The target is a diguanylate cyclase from Oleidesulfovibrio alaskensis, and the sequence used here may be a single domain of it. The site is a largely nonpolar patch of beta strands, bordered by helices and loops that carry a few charged side chains.

Target sequence: MAALDLDDFKAVNDVYGHPCGDEVLVHVAHHLASGKRAYDVAARTGGEEFALILPGASAVTARLMVERLLAALRAAPVRCAGTGPLHITFSAGVAVCKGSIPCSAEKLMAFADEALYEAKRAGKNRVMISRKSPGAPYDRSTMVQSQEKQILFSGKE

The starting design is a 66-residue minibinder: QINNEFINLKNIEVFLKRKSPGSPEWVLDFREKGSDRIVYRTPPFRNKSDAEFVREILKLLIERRQ

Folding the sequences together gives this model.
């Protein structure tokens, strides 16, 4: 699943008013709905919070899909009445359970929320994958790429 | 509640249903609280376990918003 927050949405309401904020929410909702697979679930969970549930998606597939949605949103500014183009972004956290190490729905949500928090801390306008979820890929920059990996990890794997 | 492909979870209940009576296929129905109207039905899931897990995620998301 992915947990999404709109970046700086309070500022949109404060500067342009709540009717414009509502247009932004509608725009994002339509964007997510049009960009998902038919059996995916796209939902608004709060004022500026959204979720994507991606049945059967790998961590790589989920990240790529959410990154494509973010890039397309950046490229499609919102125009409220009497305003110039508003450039909207979101931050997202992605978490995946794999069948060999299942996780509860509660843990999956917690992993996605932690990754979302990291995306915001890293400067917003980005997608982060949970490093703690069972389906998380390893970062190649932190992994030894030789047969020595097996020796180095033999006591911990 | 913007359209049948995107769901605002405010005032929503989610039900696990067979696609049709006797069907091996499972779906989720999204119903507005206080109404018998189904505002969205998912396509069939691969299996019942996937549908159940998705419903549990949605239930937790709904409860968190309270």
């Amino acid at each position: 699943m992915a947990a999404l927050d709109l970046d700086d949405f309070k500022a949109v309401n404060d500067v342009y008013g709540h009717p414009c904020g509502d247009e932004v929410l509608v725009h994002v909702a339509h964007h997510l709905a049009s960009g998902k697979r038919a059996y995916d679930v796209a939902a608004r969970t709060g004022g500026e919070e959204f979720a994507l549930i991606l049945p059967g998606a790998s961590a790589v597939t989920a990240r790529l899909m959410v990154e494509r949605l973010l890039a397309a949103l950046r490229a499609a500014p919102v125009r409220c009445a009497g305003t110039g183009p508003l450039h909207i972004t979101f931050s997202a956290g992605v978490a995946v359970c794999k069948g060999s190490i299942p996780c509860s729905a509660e843990k999956l949500m917690a992993f996605a929320d932690e990754a979302l928090y990291e995306a915001k801390r890293a400067g917003k306008n980005r997608v982060m994958i949970s490093r703690k979820s069972p389906g998380a890929p390893y970062d190649r920059s932190t992994m030894v790429q030789s047969q020595e990996k097996q020796i180095l990890f033999s006591g911990k794997e | 509640q913007i359209n049948n492909e995107f769901i605002n979870l405010k005032n929503i209940e989610v039900f696990l249903k067979r696609k049709s009576p006797g069907s091996p296929e499972w779906v989720l129905d999204f119903r507005e609280k206080g109404s018998d109207r189904i505002v969205y039905r998912t396509p069939p899931f691969r299996n019942k376990s996937d549908a159940e897990f998705v419903r549990e995620i949605l239930k937790l998301l709904i409860e968190r918003r309270q």

All structures and effects on binding described here are computed, not measured.

The binder holds the site mainly with a loop and a helix. In the loop, I7 and L9 form backbone hydrogen bonds with the target strand bearing A42 and R44, while F6 lies between that strand and a target helix. The binder's helix presents F53, V54, I57, L58, L60 and L61 to the surface around target I53, A105 and M109. Each trial mutates the best design so far, called the baseline, and is compared with it.

## Trial 1: F30Q

F30Q comes out behind in the prediction and is dropped. F30, in the binder's second strand, only grazes target V41, and glutamine makes no lasting contact. However, binder I7 and L9 both lose their backbone hydrogen bonds to target R44, suggesting that the phenylalanine supports the binding loop indirectly.

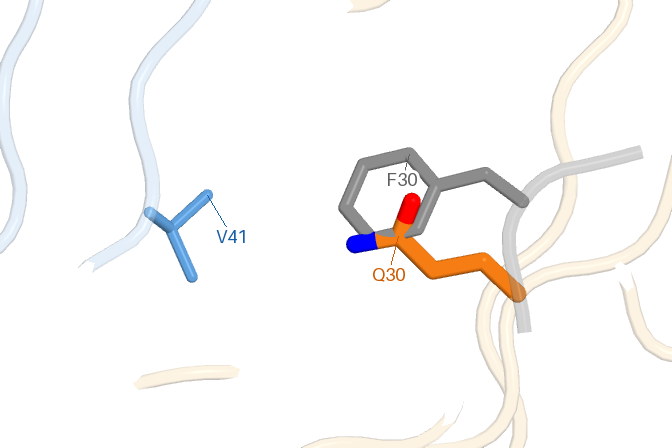
F30Q beside target V41, with the old side chain in gray, the new one in orange and the target in blue. Only one of the repeated predictions is pictured each time, with dashes for its possible hydrogen bonds; some don't hold up in repeat predictions, and the text doesn't count them.

## Trial 2: L61Y

With L61Y, predicted affinity rises, and the mutant becomes the baseline. Leucine at this helix position rests against target T45 and M109. Tyrosine keeps both and also reaches M1 and A51, while binder L58 gains contact with target V41. The longer aromatic side chain probably fills space that leucine leaves open.

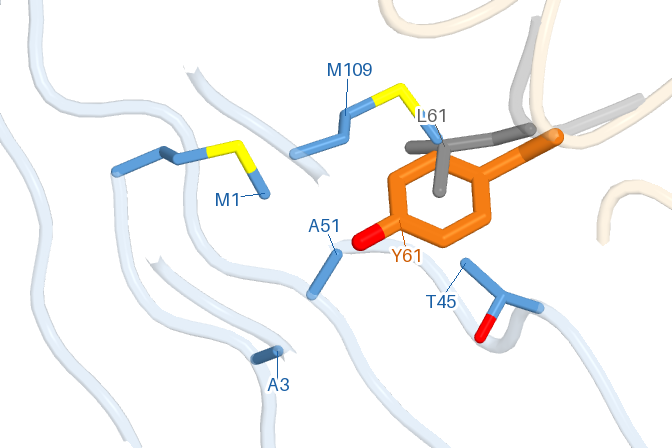
L61Y among target M1, A3, T45, A51 and M109.

## Trial 3: F6W

F6W is predicted to be very harmful, so the baseline stays. In the binder's loop, F6 nestles among target A29, L32, A33, A42, A43, R44 and F50. Tryptophan loses L32 and A33, and binder E5 loses its salt bridge to target K36, although binder R65 gains a hydrogen bond to the backbone of target T45. In this sequence context, the larger ring seems to sit less well.

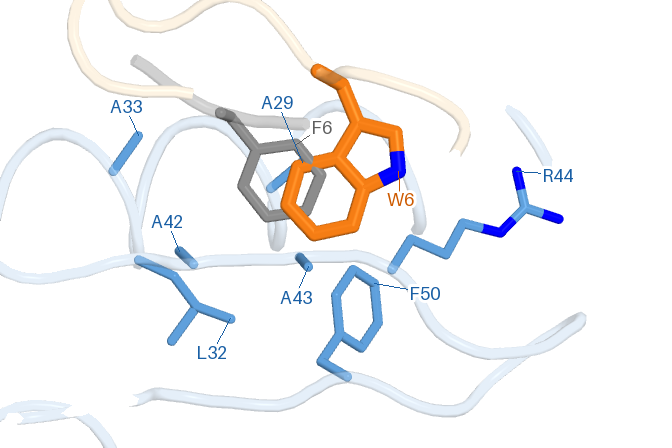
F6W with target A29, L32, A33, A42, A43, R44 and F50.

## Trial 4: F45Q

F45Q leaves predicted affinity about the same and is not kept. The binder's loop phenylalanine lies against target P55, whereas glutamine only brushes Y39 and P55. An aromatic ring appears dispensable here.

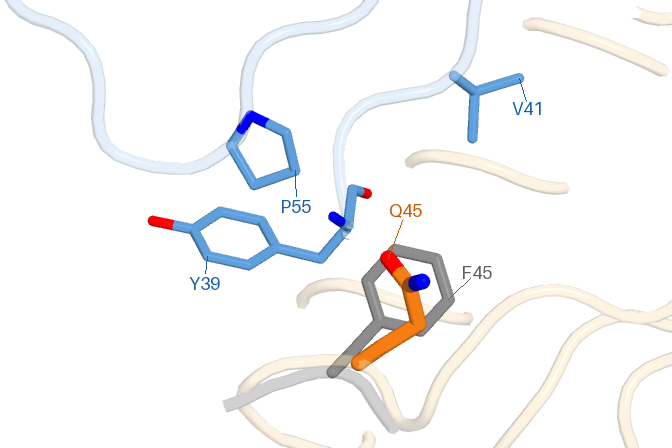
F45Q near target Y39, V41 and P55.

## Trial 5: L9I and F45V

Together, L9I and F45V come out behind in the prediction, and neither is retained. Binder I9 keeps the backbone hydrogen bond to target R44 and the contact with T45, but loses A43. Binder V45 loses touch with target P55. Both loops give up packing, so this trial alone cannot assign the cost.

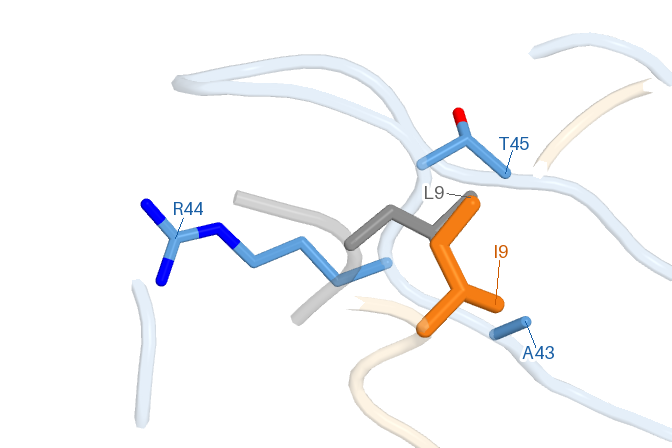
L9I beside target A43, R44 and T45.

## Trial 6: I7V and F53M

The pair I7V and F53M is predicted to be harmless, but brings no gain and is set aside. Valine preserves the loop's hydrogen bonds to target A42 and R44, which involve only backbone atoms. On the binder's helix, F53 touches target C97, C103, S104, A105 and L108, while methionine keeps only A105. That broad contact may matter less than it appears, or the mutations may offset each other.

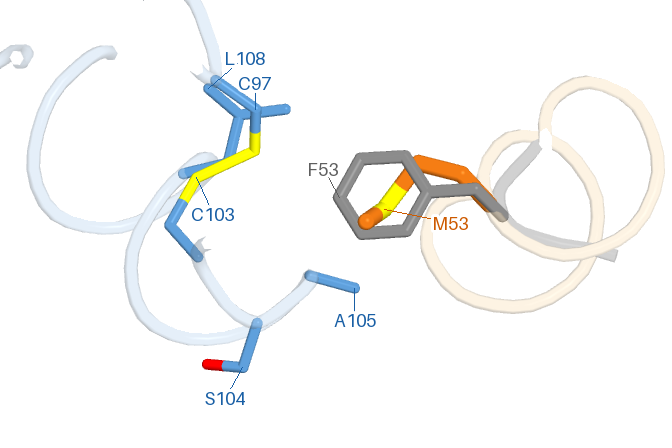
F53M with target C97, C103, S104, A105 and L108.

## Trial 7: L9I

L9I alone comes out level in the prediction, leaving the baseline unchanged. Isoleucine again gives up target A43 while holding R44 and T45. This points to F45V, alone or in combination, as the problem in trial 5. Since glutamine is tolerated at binder position 45, valine may simply be too short or too branched for that spot.

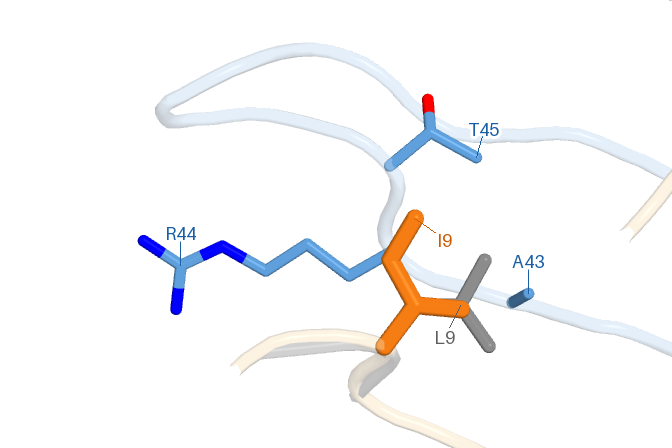
L9I against target A43, R44 and T45.

## Trial 8: L9Y

Predicted affinity falls sharply with L9Y, which is discarded. Tyrosine touches target A43 but loses T45 and the backbone hydrogen bond to R44. The whole binder shifts: its F6 loses target A42 and A43, and its E5 loses the salt bridge to target K36. A position that accepts leucine or isoleucine apparently lacks room for this ring.

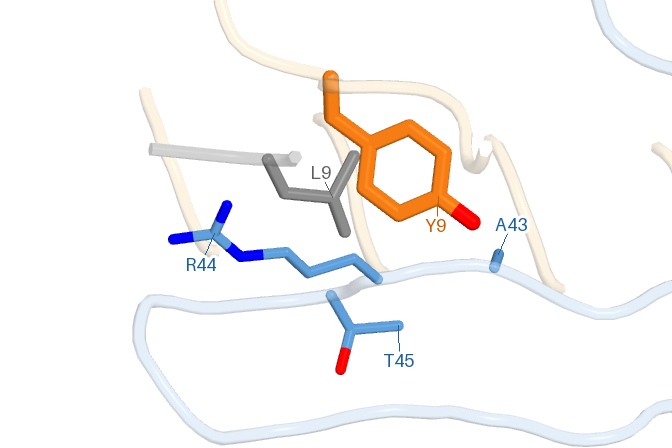
L9Y beside target A43, R44 and T45.

## Trial 9: N8D

N8D is predicted to be helpful and joins L61Y in the baseline. The binder's loop asparagine already lies against target R44. Aspartate, similar in size but negatively charged, keeps that contact and adds a salt bridge, the likely source of the gain. Binder R65 also forms a hydrogen bond to the backbone of R44, though this brings their positive charges close.

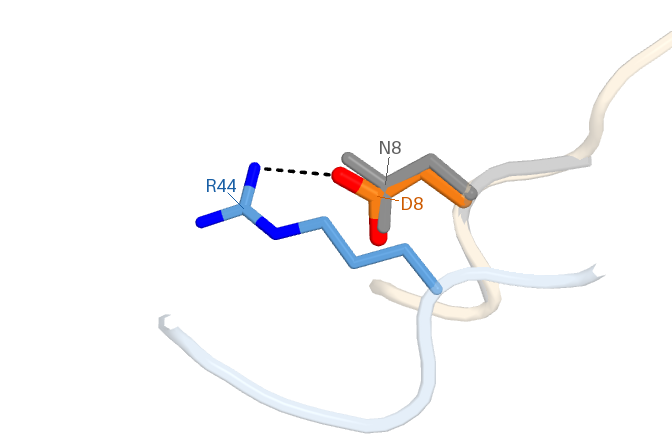
N8D next to target R44.

## Trial 10: R64E

R64E lowers predicted affinity, so arginine stays. Near the end of the binder's helix, R64 forms a salt bridge with target D113. Glutamate loses it and only skims target M109. Replacing an attractive charge pair with a potentially repulsive one plausibly explains the decline.

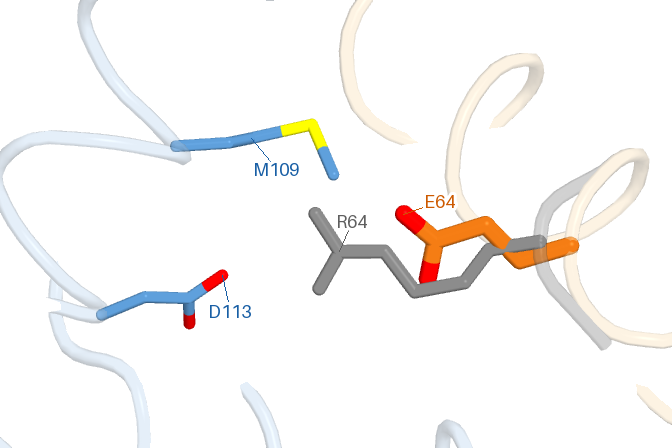
R64E near target M109 and D113.

## Trial 11: R46L and Y61W

Combining R46L with Y61W puts the design far behind in the prediction, and both are dropped. Binder loop position 46 has no stable target contact either way. W61 keeps the tyrosine's partners and adds target A43, L52 and I53, but binder F45, I57 and L58 lose target P55, M1 and V41, respectively. The bulky ring may push its neighbors off the surface, although an effect of R46L cannot be excluded.

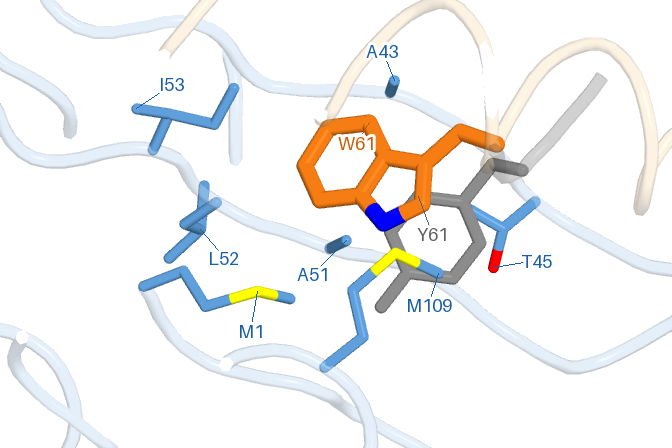
Y61W among target M1, A43, T45, A51, L52, I53 and M109.

## Trial 12: F6W and R55H

F6W with R55H comes out ahead in the prediction, and both enter the baseline. Binder W6 keeps target A29 and A42, leaves A43, R44 and F50, and gains H30 and A33 on the target helix. Position 55, on the binder's helix, makes no persistent target contact as arginine or histidine.

F6W alone is strongly unfavorable in trial 3, but here D8 and H55 are present and the ring sits differently. The contacts do not establish which difference reverses the outcome. A mutation's result in one background need not carry over to another.

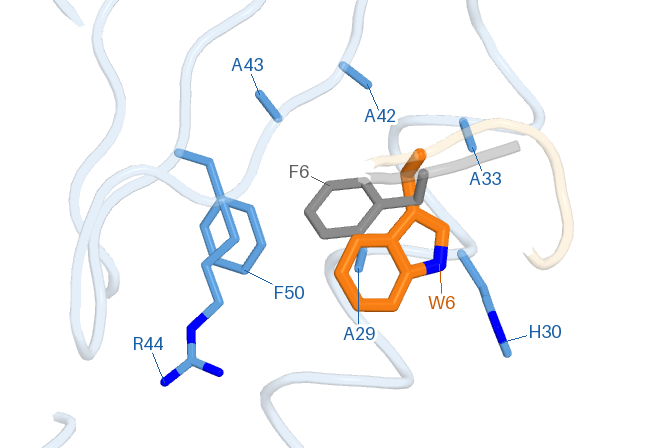
F6W with target A29, H30, A33, A42, A43, R44 and F50.

## Trial 13: I7L

I7L is predicted to be harmful and is not adopted. The backbone hydrogen bonds to target A42 and R44 persist, so the contacts offer no explanation. Isoleucine and the valine tolerated in trial 6 both branch at the beta carbon, which may favor the extended backbone that pairs with a strand.

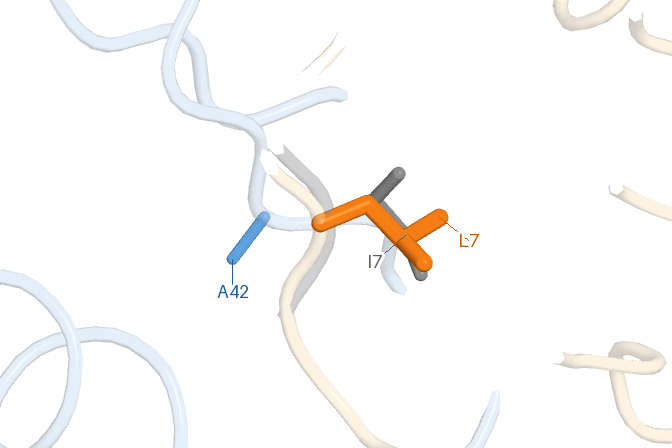
I7L beside target A42.

## Trial 14: S20G

Predicted affinity holds steady with S20G, and the baseline keeps serine. Neither residue engages the target from this binder loop, consistent with the lack of effect.

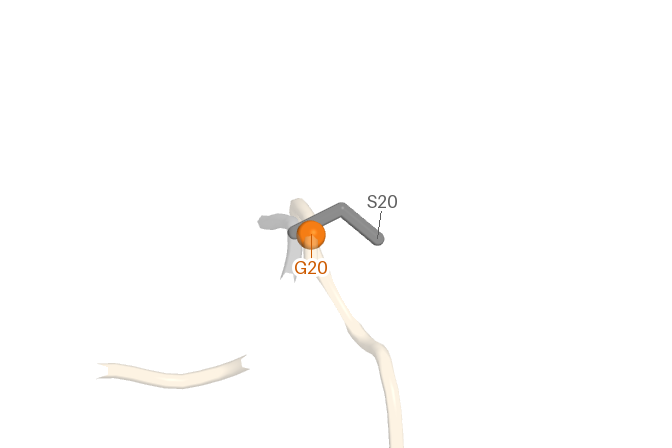
S20G, with no target residue near enough to show.

## Trial 15: R65L

R65L makes little difference in the prediction and is not carried forward. At the end of the binder's helix, leucine keeps contact with target T45 but loses G46 and the hydrogen bond to the backbone of R44. It also removes a positive charge near R44, so the loss and the relief may cancel.

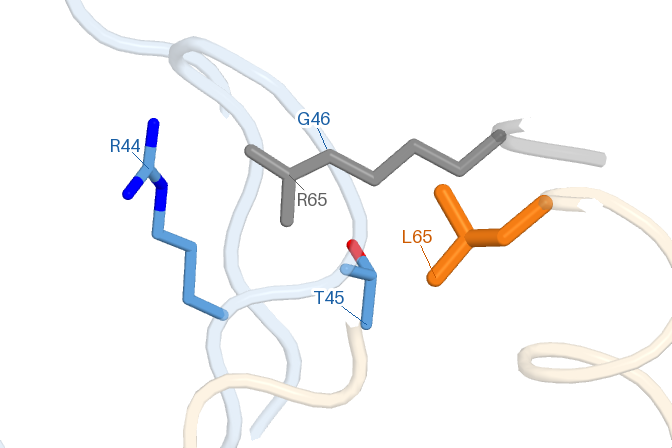
R65L near target R44, T45 and G46.

## Trial 16: I12M and D36T

I12M and D36T together are predicted to be harmless, with no gain to change the baseline. Position 12, in the binder's first strand, and position 36, in a loop, have no sustained target contact before or after. Binder F45 picks up target V41, without evident benefit.

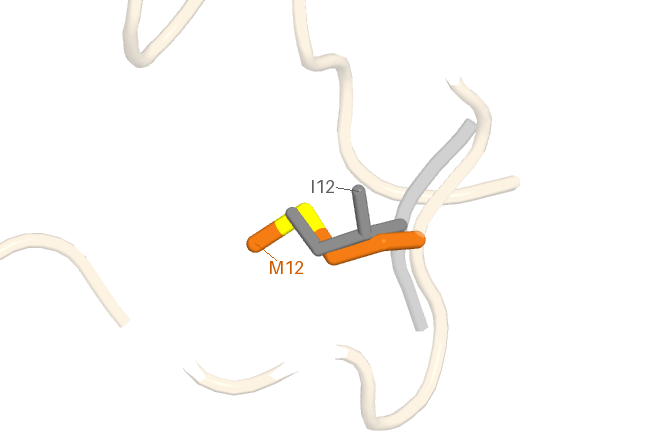
I12M, with no target residue close enough to draw.

## The final design

The best design overall comes from trial 12. It carries F6W, N8D, R55H and L61Y, comes out far ahead of the start in the prediction, and has a confidently modelled interface.

Final sequence: QINNEWIDLKNIEVFLKRKSPGSPEWVLDFREKGSDRIVYRTPPFRNKSDAEFVHEILKLYIERRQ

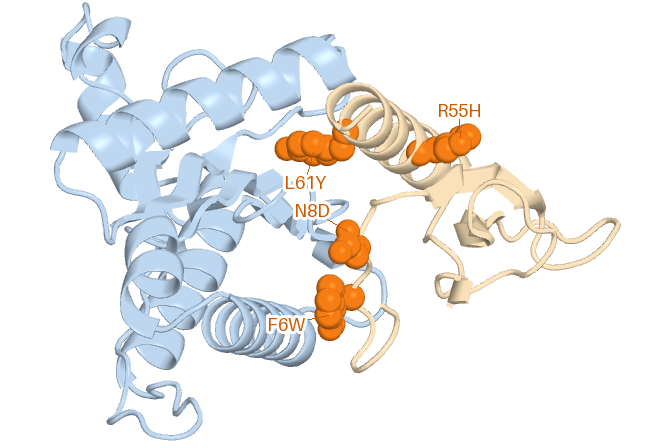
The final complex, with the target in pale blue, the binder in pale orange and the side chains that differ from the start as orange spheres.

## What this target wants

The predictions favor a binder loop that pairs its backbone with target A42 and R44. They prefer a beta-branched residue at binder position 7, aspartate at 8 to meet target R44, and leucine or isoleucine at 9. Position 6 places an aromatic ring beside target A29, with tryptophan favored only in the company of D8 and H55.

On the binder's helix, they favor a nonpolar face at 53, 54, 57, 58 and 60, covering the area around target I53, A105 and M109. Tyrosine suits binder position 61, and a positive side chain at 64 complements target D113.

The predictions argue against tyrosine at binder position 9, leucine at 7, glutamate at 64 and glutamine in place of the supporting F30. Valine at 45 and tryptophan at 61 are also suspect, though each is tested only alongside another mutation.